# A Minibinder on the Helical Surface of RecX

The surface this binder covers on RecX, a regulatory protein from Coriobacteriales, is built from helices and adjoining loops. Leucines and alanines form a nonpolar patch, bordered by basic side chains and accessible backbone.

Target sequence: MSDFEIRVELPDKNHYPSFGRKRGSVFYIEDSSGEEKILVPVAVARSLKKSLDCDEIYPTSRAEFFYQLGEIAQRCATQRLANLLNRRDYSCMEASRKLQEDGYARQTIEELIEHAKKGRALDDQRYAALYIRSKINVGWGPKRIEKELALKGINLNEIEGWPEEFIDLENQTERAYELASTRSLCGKNDFQKLVRFLMSRGFAMSDAIPAVKRVLKEAAEKEQ

Starting binder, 91 residues: MSSSEDEKDDSEYILRAIERFFFFLYGADDEEDYENPRKGGKKLEKRIKSASKEIRKKALKVLKNNYREYGKETKNPAFRFFYKLFIKAVR

In silico complex, binder last:
């Protein structure tokens, strides 16, 4: 009978790592080999410890251990992604990053993301459509929306219906005007400050300038 | 808010709810402590039954796709149970 021993250490509840997420430690020894240590996501450590403590698994070799660990990791990563998706929608890149931060292996993540895409639990077209509508409602212009979606791994050029189904290209000056109207005027350099504000929100200068001129004209009329 | 926007929102909501629900069941190790998913599954069944024929036709496609992708791999009995329940609801 081979000597194969495993023990699991969950992270200290009071230990706060400087960066990243807490990990569990798994120690194993096969026969006369030295003790080896690997780091796993906390959920994997908990599940492995439970299965060992309840005698649900009995790995007798390094190969059997890593096979069973991989099965546990796949289930835990799937549960993690399912819980994330219950909170909100995610882009494929966002979901991948969350699982990487948890400490899941690249192959586990790639296989899970592919399954989630095929079942449409993840869908970048759907994610982008909801994101665009949300940000338009809070006053973002098209340029900022494009930039922020690119950071999430989404190229707007590939999104069906952009821009015509989401925005009225002739209405962008009016949108810029409405947003600029929410800003307080200080009496100095208001034109330049408002144009910079609108451009920072993703409006083109060709929409920002007429919008700001209108806001300032109306403010001057009220001061009369 | 127009009624056409409400109908679009209902259609997308139901289809997304089915997709999230079966992905959650696929990720579940056992049926233990699934009180919220069980209640959500029964509420979703009711919404499917009362949905238009057009929405139920789309839901059938989503159901078959989720079963094909997840159904043979999962050992969660709740997956098959809700699959059968929702298939009956789209009829």
């Amino acid at each position: 009978m081979s000597d194969f021993e495993i023990r699991v250490e969950l992270p200290d509840k009071n230990h706060y790592p400087s960066f990243g997420r807490k990990r569990g430690s798994v120690f194993y020894i096969e026969d006369s080999s030295g003790e080896e240590k690997i780091l796993v996501p906390v959920a994997v450590a908990r599940s492995l410890k439970k299965s060992l403590d309840c005698d649900e698994i009995y790995p007798t070799s390094r190969a059997e251990f890593f096979y069973q660990l991989g099965e546990i990791a796949q289930r835990c990563a799937t549960q993690r992604l399912a819980n994330l998706l219950n909170r909100r929608d995610y882009s494929c890149m966002e979901a991948s990053r969350k699982l990487q931060e948890d400490g899941y292996a690249r192959q586990t993540i790639e296989e899970l993301i592919e399954h989630a895409k095929k079942g449409r639990a993840l869908d970048d077209q759907r994610y982008a459509a909801l994101y665009i509508r949300s940000k338009i409602n809070v006053g973002w212009g098209p340029k900022r929306i494009e930039k922020e979606l690119a950071l999430k791994g989404i190229n707007l050029n590939e999104i069906e219906g952009w821009p015509e189904e989401f925005i009225d290209l002739e209405n962008q000056t009016e949108r810029a005007y409405e947003l600029a109207s929410t800003r307080s005027l200080c009496g100095k350099n208001d034109f330049q400050k408002l144009v910079r504000f609108l451009m920072s929100r993703g409006f083109a200068m060709s929409d920002a300038i007429p919008a700001v001129k209108r806001v300032l004209k109306e403010a001057a009329e009220k001061e009369q | 808010m127009s009624s056409s926007e409400d109908e679009k929102d209902d259609s997308e909501y139901i289809l997304r709810a089915i997709e999230r629900f079966f992905f959650f069941l696929y990720g579940a190790d056992d049926e233990e402590d699934y009180e919220n998913p069980r209640k959500g599954g029964k509420k979703l069944e009711k919404r499917i039954k009362s949905a238009s024929k057009e929405i139920r036709k789309k839901a059938l496609k989503v159901l078959k796709n989720n079963y094909r992708e997840y159904g043979k791999e999962t050992k969660n009995p709740a997956f098959r149970f809700f699959y059968k329940l929702f298939i009956k609801a789209v009829r």

At the outset, the binder's first helix sets F23 on the nonpolar patch, while its third helix lies along target H115, K118 and G119. Each round mutates the working design, the best binder so far. All structures and effects on binding are computed judgments of a predicted interface, not measurements.

## Round 1: Positions 19 and 70

Per the model, E to D at position 19 with Y to T at position 70 probably impairs recognition severely. Binder E19 forms salt bridges with target R120 and R126, while binder Y70 hydrogen-bonds to the backbone of target H115 and rests against G119. With both side chains shortened, the binder cannot be placed reliably, and neither mutation can be blamed alone.

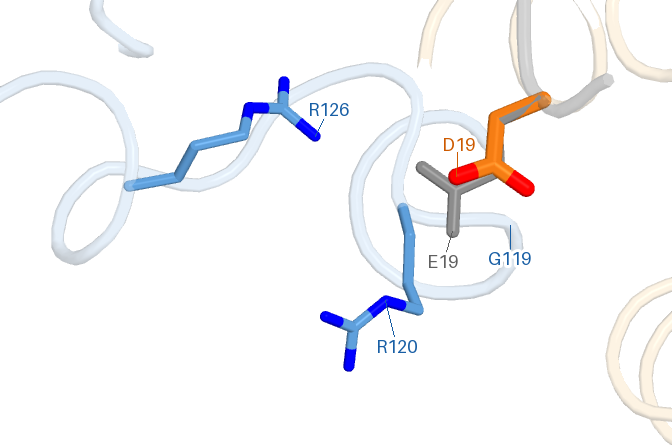
E to D at position 19, with the old side chain gray, the new one orange, and target G119, R120 and R126 blue. Each close-up shows one of several predicted models, with close polar atoms joined by dashes; the text goes by what most predictions agree on, which may be fewer bonds.

## Round 2: Position 70

For Y to K at position 70, the computed result is much weaker binding. No dependable arrangement of the complex emerges. A flexible, charged lysine is probably a poor substitute for a ring that lies against target G119 while presenting a hydroxyl to the H115 backbone.

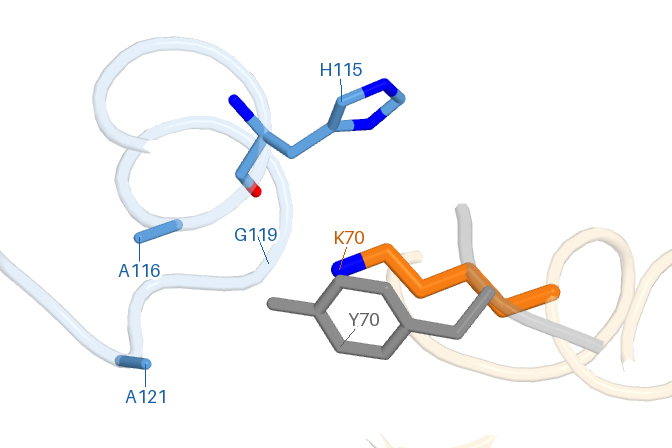
Y to K at position 70, laid onto the earlier pose, with target H115, A116, G119 and A121.

## Round 3: Position 66

With N to H at position 66, predicted binding shows a large loss relative to the working design. The asparagine hydrogen-bonds to the backbone of target G119. The variant's placement is uncertain, but a bulkier imidazole may be unable to reproduce that bond, since a backbone partner has little freedom to adjust.

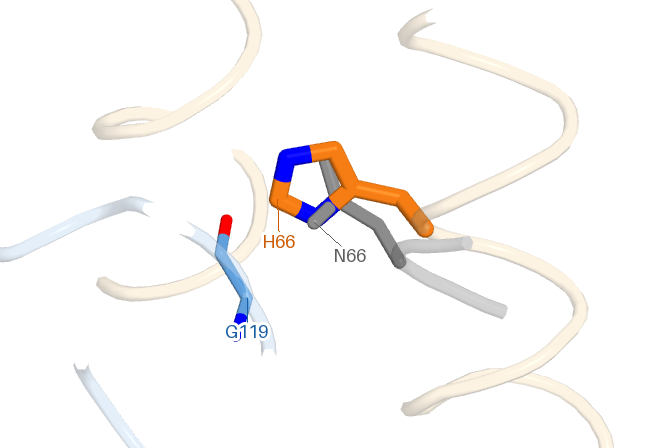
N to H at position 66, beside target G119.

## Round 4: Positions 27, 69 and 70

One would expect a variant with G to L at position 27, E to Y at position 69 and Y to K at position 70 to bind far more weakly. Beforehand, the backbone of binder G27 hydrogen-bonds to target Q79, and binder E69 contacts target H115 and K118. Afterward, the model settles on no clear interface. K70 is damaging by itself, so little can be concluded about its companions.

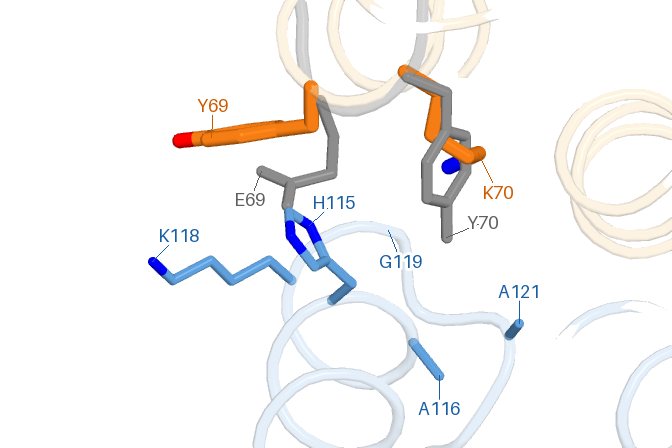
Y to K at position 70 and E to Y at position 69, overlaid on the earlier pose near target H115, K118 and G119.

## Round 5: Positions 26, 29 and 69

Together, Y to F at position 26, D to E at position 29 and E to D at position 69 greatly weaken predicted binding. Binder Y26 leans on target T78, binder D29 pairs with target R75, and binder E69 hydrogen-bonds to target H115. Each replacement is chemically conservative, yet the combination leaves no trustworthy pose, and the cause remains unresolved.

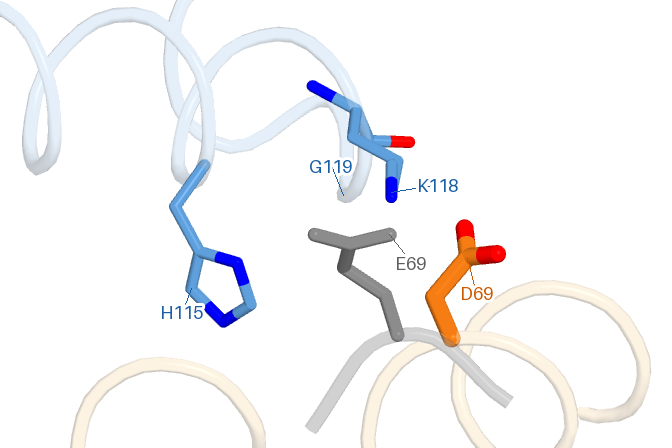
E to D at position 69, with target H115, K118 and G119.

## Round 6: Position 23

Change F to Y at position 23, and the design ends up a much weaker binder in the model. The phenylalanine nestles among target T78, L81, A82, L85, L112, A116 and A121. Tyrosine probably forces a hydroxyl into these largely nonpolar surroundings without enough room or a hydrogen-bond partner, although the variant yields no reliable structure to inspect.

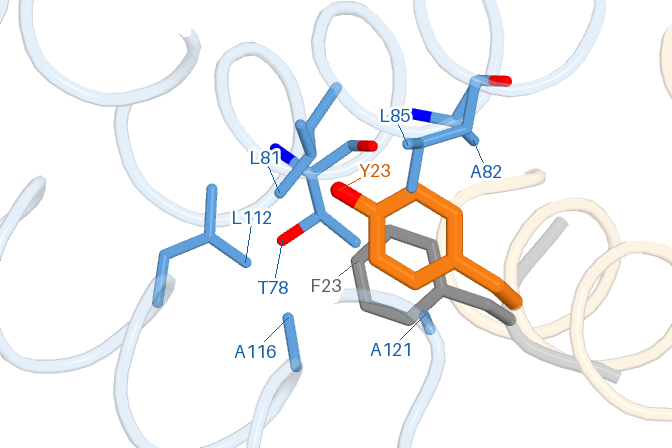
F to Y at position 23, laid onto the earlier pose among target T78, L81, A82, L85, L112, A116 and A121.

## Round 7: Positions 16, 26 and 66

According to the model, R to I at position 16, Y to E at position 26 and N to S at position 66 probably impair recognition greatly. The original residues touch target R126, T78 and G119, respectively, and their replacements cannot be located with confidence. Removing binder R16 should ease repulsion from target R126, but any benefit may be outweighed by losing the ring at 26 or the amide at 66.

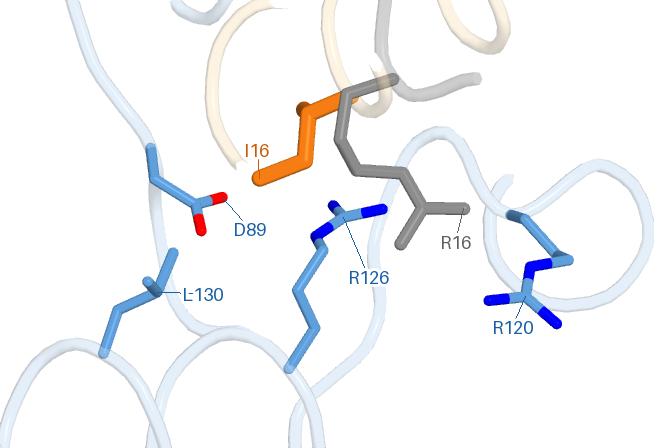
R to I at position 16, with target D89, R120, R126 and L130.

## Round 8: Positions 19 and 74

For E to S at position 19 with T to A at position 74, the computation gives much tighter binding, and both mutations enter the working design. Binder S19 gives up the salt bridges to target R120 and R126, but still packs against R120 and gains a hydrogen bond to the G119 backbone. Elsewhere, binder K75 comes near the like-charged target R75.

Position 74, in a binder loop, makes no lasting target contact before or after. A closer fit of the small serine is therefore the likelier explanation, though the mutations are not tested separately.

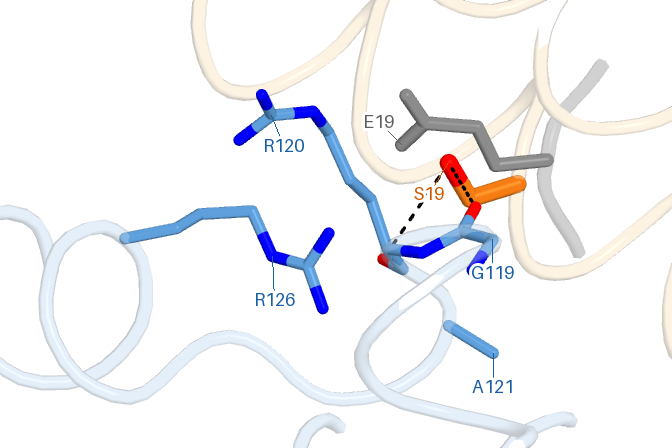
E to S at position 19, with target G119, R120, A121 and R126.

## Round 9: Position 20

With R to E at position 20, the result is a large loss in predicted binding. In the updated working design, binder R20 lies against target L85 and hydrogen-bonds to its backbone. The variant has no convincing docked position, plausibly because glutamate cannot donate that bond and brings negative charge near target D89.

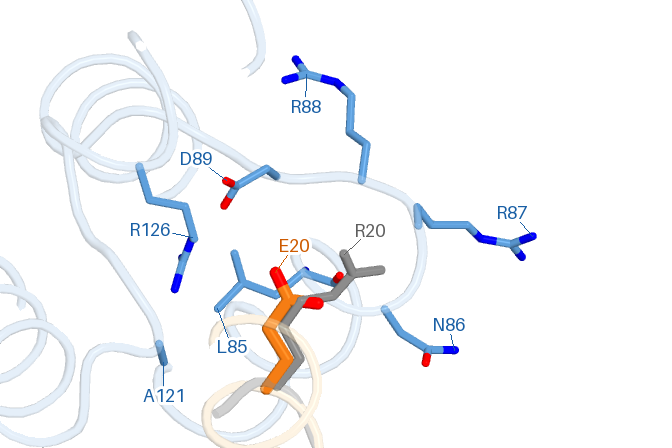
R to E at position 20, overlaid on the earlier pose near target L85, D89 and R126.

## Round 10: Position 9

One would expect the variant with D to E at position 9 to bind about as tightly as the working design. The aspartate's salt bridge with target R133 dwindles to a glancing contact, suggesting that this pairing contributes little. The binder keeps D9.

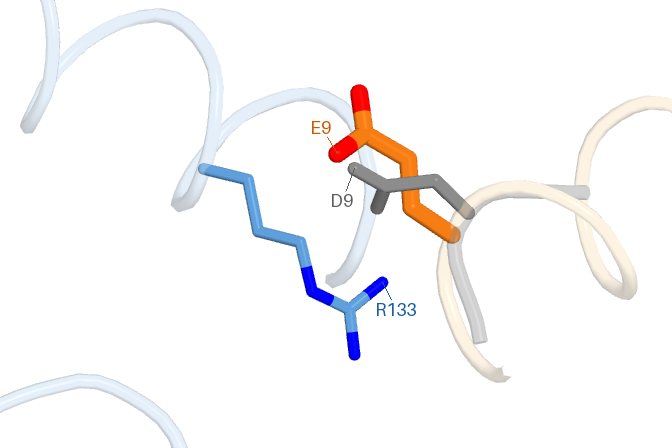
D to E at position 9, beside target R133.

## Round 11: Position 75

K to Q at position 75, in a binder loop, leaves predicted binding essentially as it is. A like-charge encounter with target R75 becomes a hydrogen bond. The chemistry looks more favorable, so the contacts do not explain the lack of gain. K75 stays in the working design.

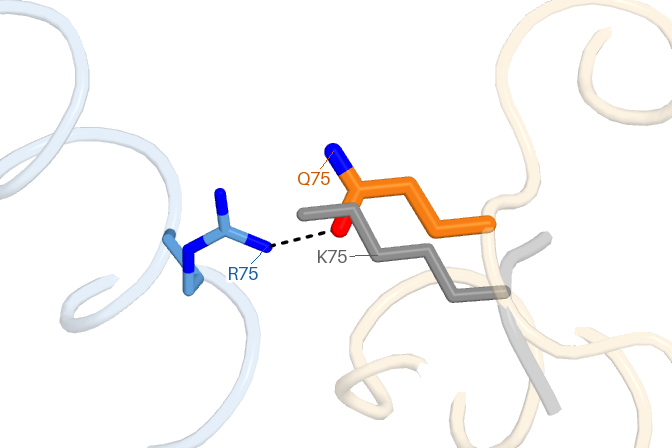
K to Q at binder position 75, beside target R75.

## Round 12: Positions 12, 16 and 70

Introduce E to I at position 12, R to W at position 16 and Y to K at position 70, and the binder ends up far weaker in the prediction. Binder E12 only grazes target R126 and L130, while binder R16 rests on target D89 and R126. The new contacts cannot be established. Losing binder Y70 could account for the result, as in round 2, leaving the other effects unknown.

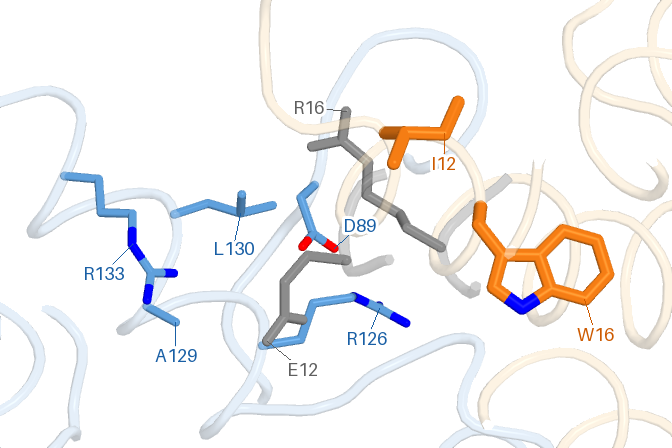
R to W at position 16 and E to I at position 12, laid onto the earlier pose near target D89, R126, L130 and R133.

## Round 13: Positions 15, 16 and 20

Per the model, L to E at position 15, R to A at position 16 and R to K at position 20 probably enhance recognition. All three are carried forward. Where the leucine has no steady partner, binder E15 forms a salt bridge with target R120. Binder A16 still packs against target R126, now without a positive charge. Binder K20 loses the backbone bond to target L85 and merely brushes that region.

Better charge complementarity with the target's arginines is a reasonable inference, although no single mutation can take the credit.

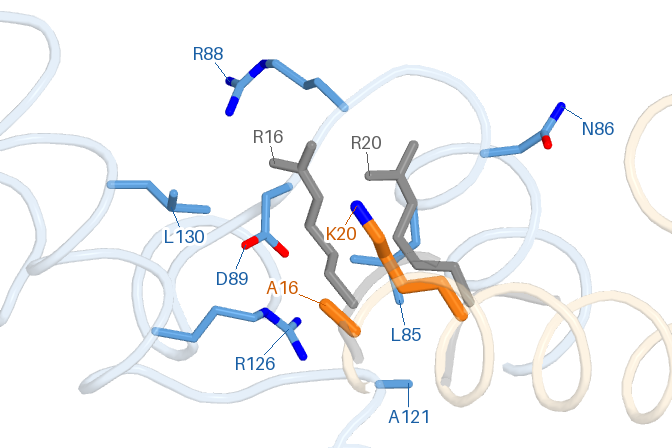
R to K at position 20 and R to A at position 16, with target L85, D89, A121 and R126.

## Round 14: Position 27

Computed binding is tighter for G to A at position 27, which joins the working design. Alanine retains the backbone hydrogen bond to target Q79 and adds packing against T78 and Q79, although binder F23 loses its contact with target L85. The methyl group probably fills a small gap, and it may also steady the binder's first helix.

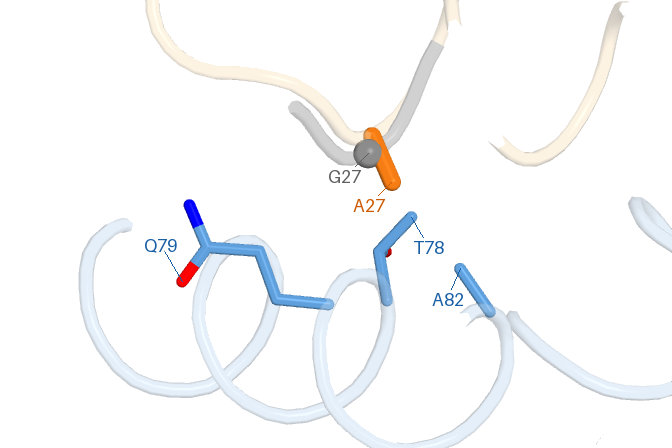
G to A at position 27, with target T78, Q79 and A82.

## Round 15: Position 65

With N to F at position 65, modelled binding shows a loss relative to the working design. The asparagine hydrogen-bonds to the backbone of target K118, whereas phenylalanine finds no lasting contact. Binder K20 gains packing against target L85, apparently too little to compensate, and the binder keeps N65.

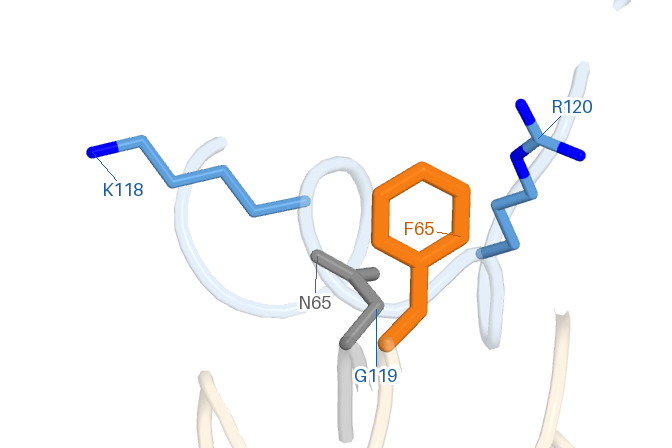
N to F at position 65, with target K118, G119 and R120.

## What the Target Wants

The best design overall comes from round 14, with a confidently modelled interface and far better predicted binding than the start. It carries the new residues E15, A16, S19, K20, A27 and A74.

Final sequence: MSSSEDEKDDSEYIEAAISKFFFFLYAADDEEDYENPRKGGKKLEKRIKSASKEIRKKALKVLKNNYREYGKEAKNPAFRFFYKLFIKAVR

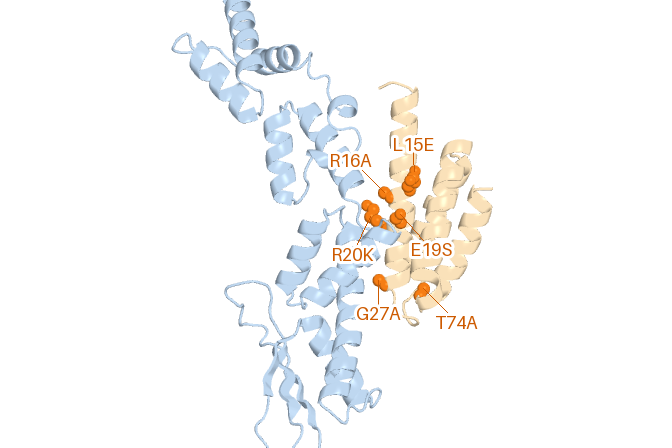
The final complex, with the target pale blue, the binder pale orange, and side chains that differ from the start as orange spheres.

The predictions favor a nonpolar center on the binder's first helix: F23 in the target's leucine and alanine patch, flanked by F24 and Y26, with a small alanine at 27. They also favor side chains that hydrogen-bond to the target backbone, with binder Y70 reaching H115, N65 reaching K118, and both N66 and S19 reaching G119.

Along the basic border, the preferred combination places binder E15 by target R120 and a small, neutral A16 by target R126. Binder E12 also pairs with target R133, while the changes tried at binder positions 9 and 75 matter little.

The predictions argue against adding a hydroxyl at binder position 23, placing glutamate at 20, or exchanging the backbone-binding residues at 65, 66 and 70 for phenylalanine, histidine and lysine, respectively.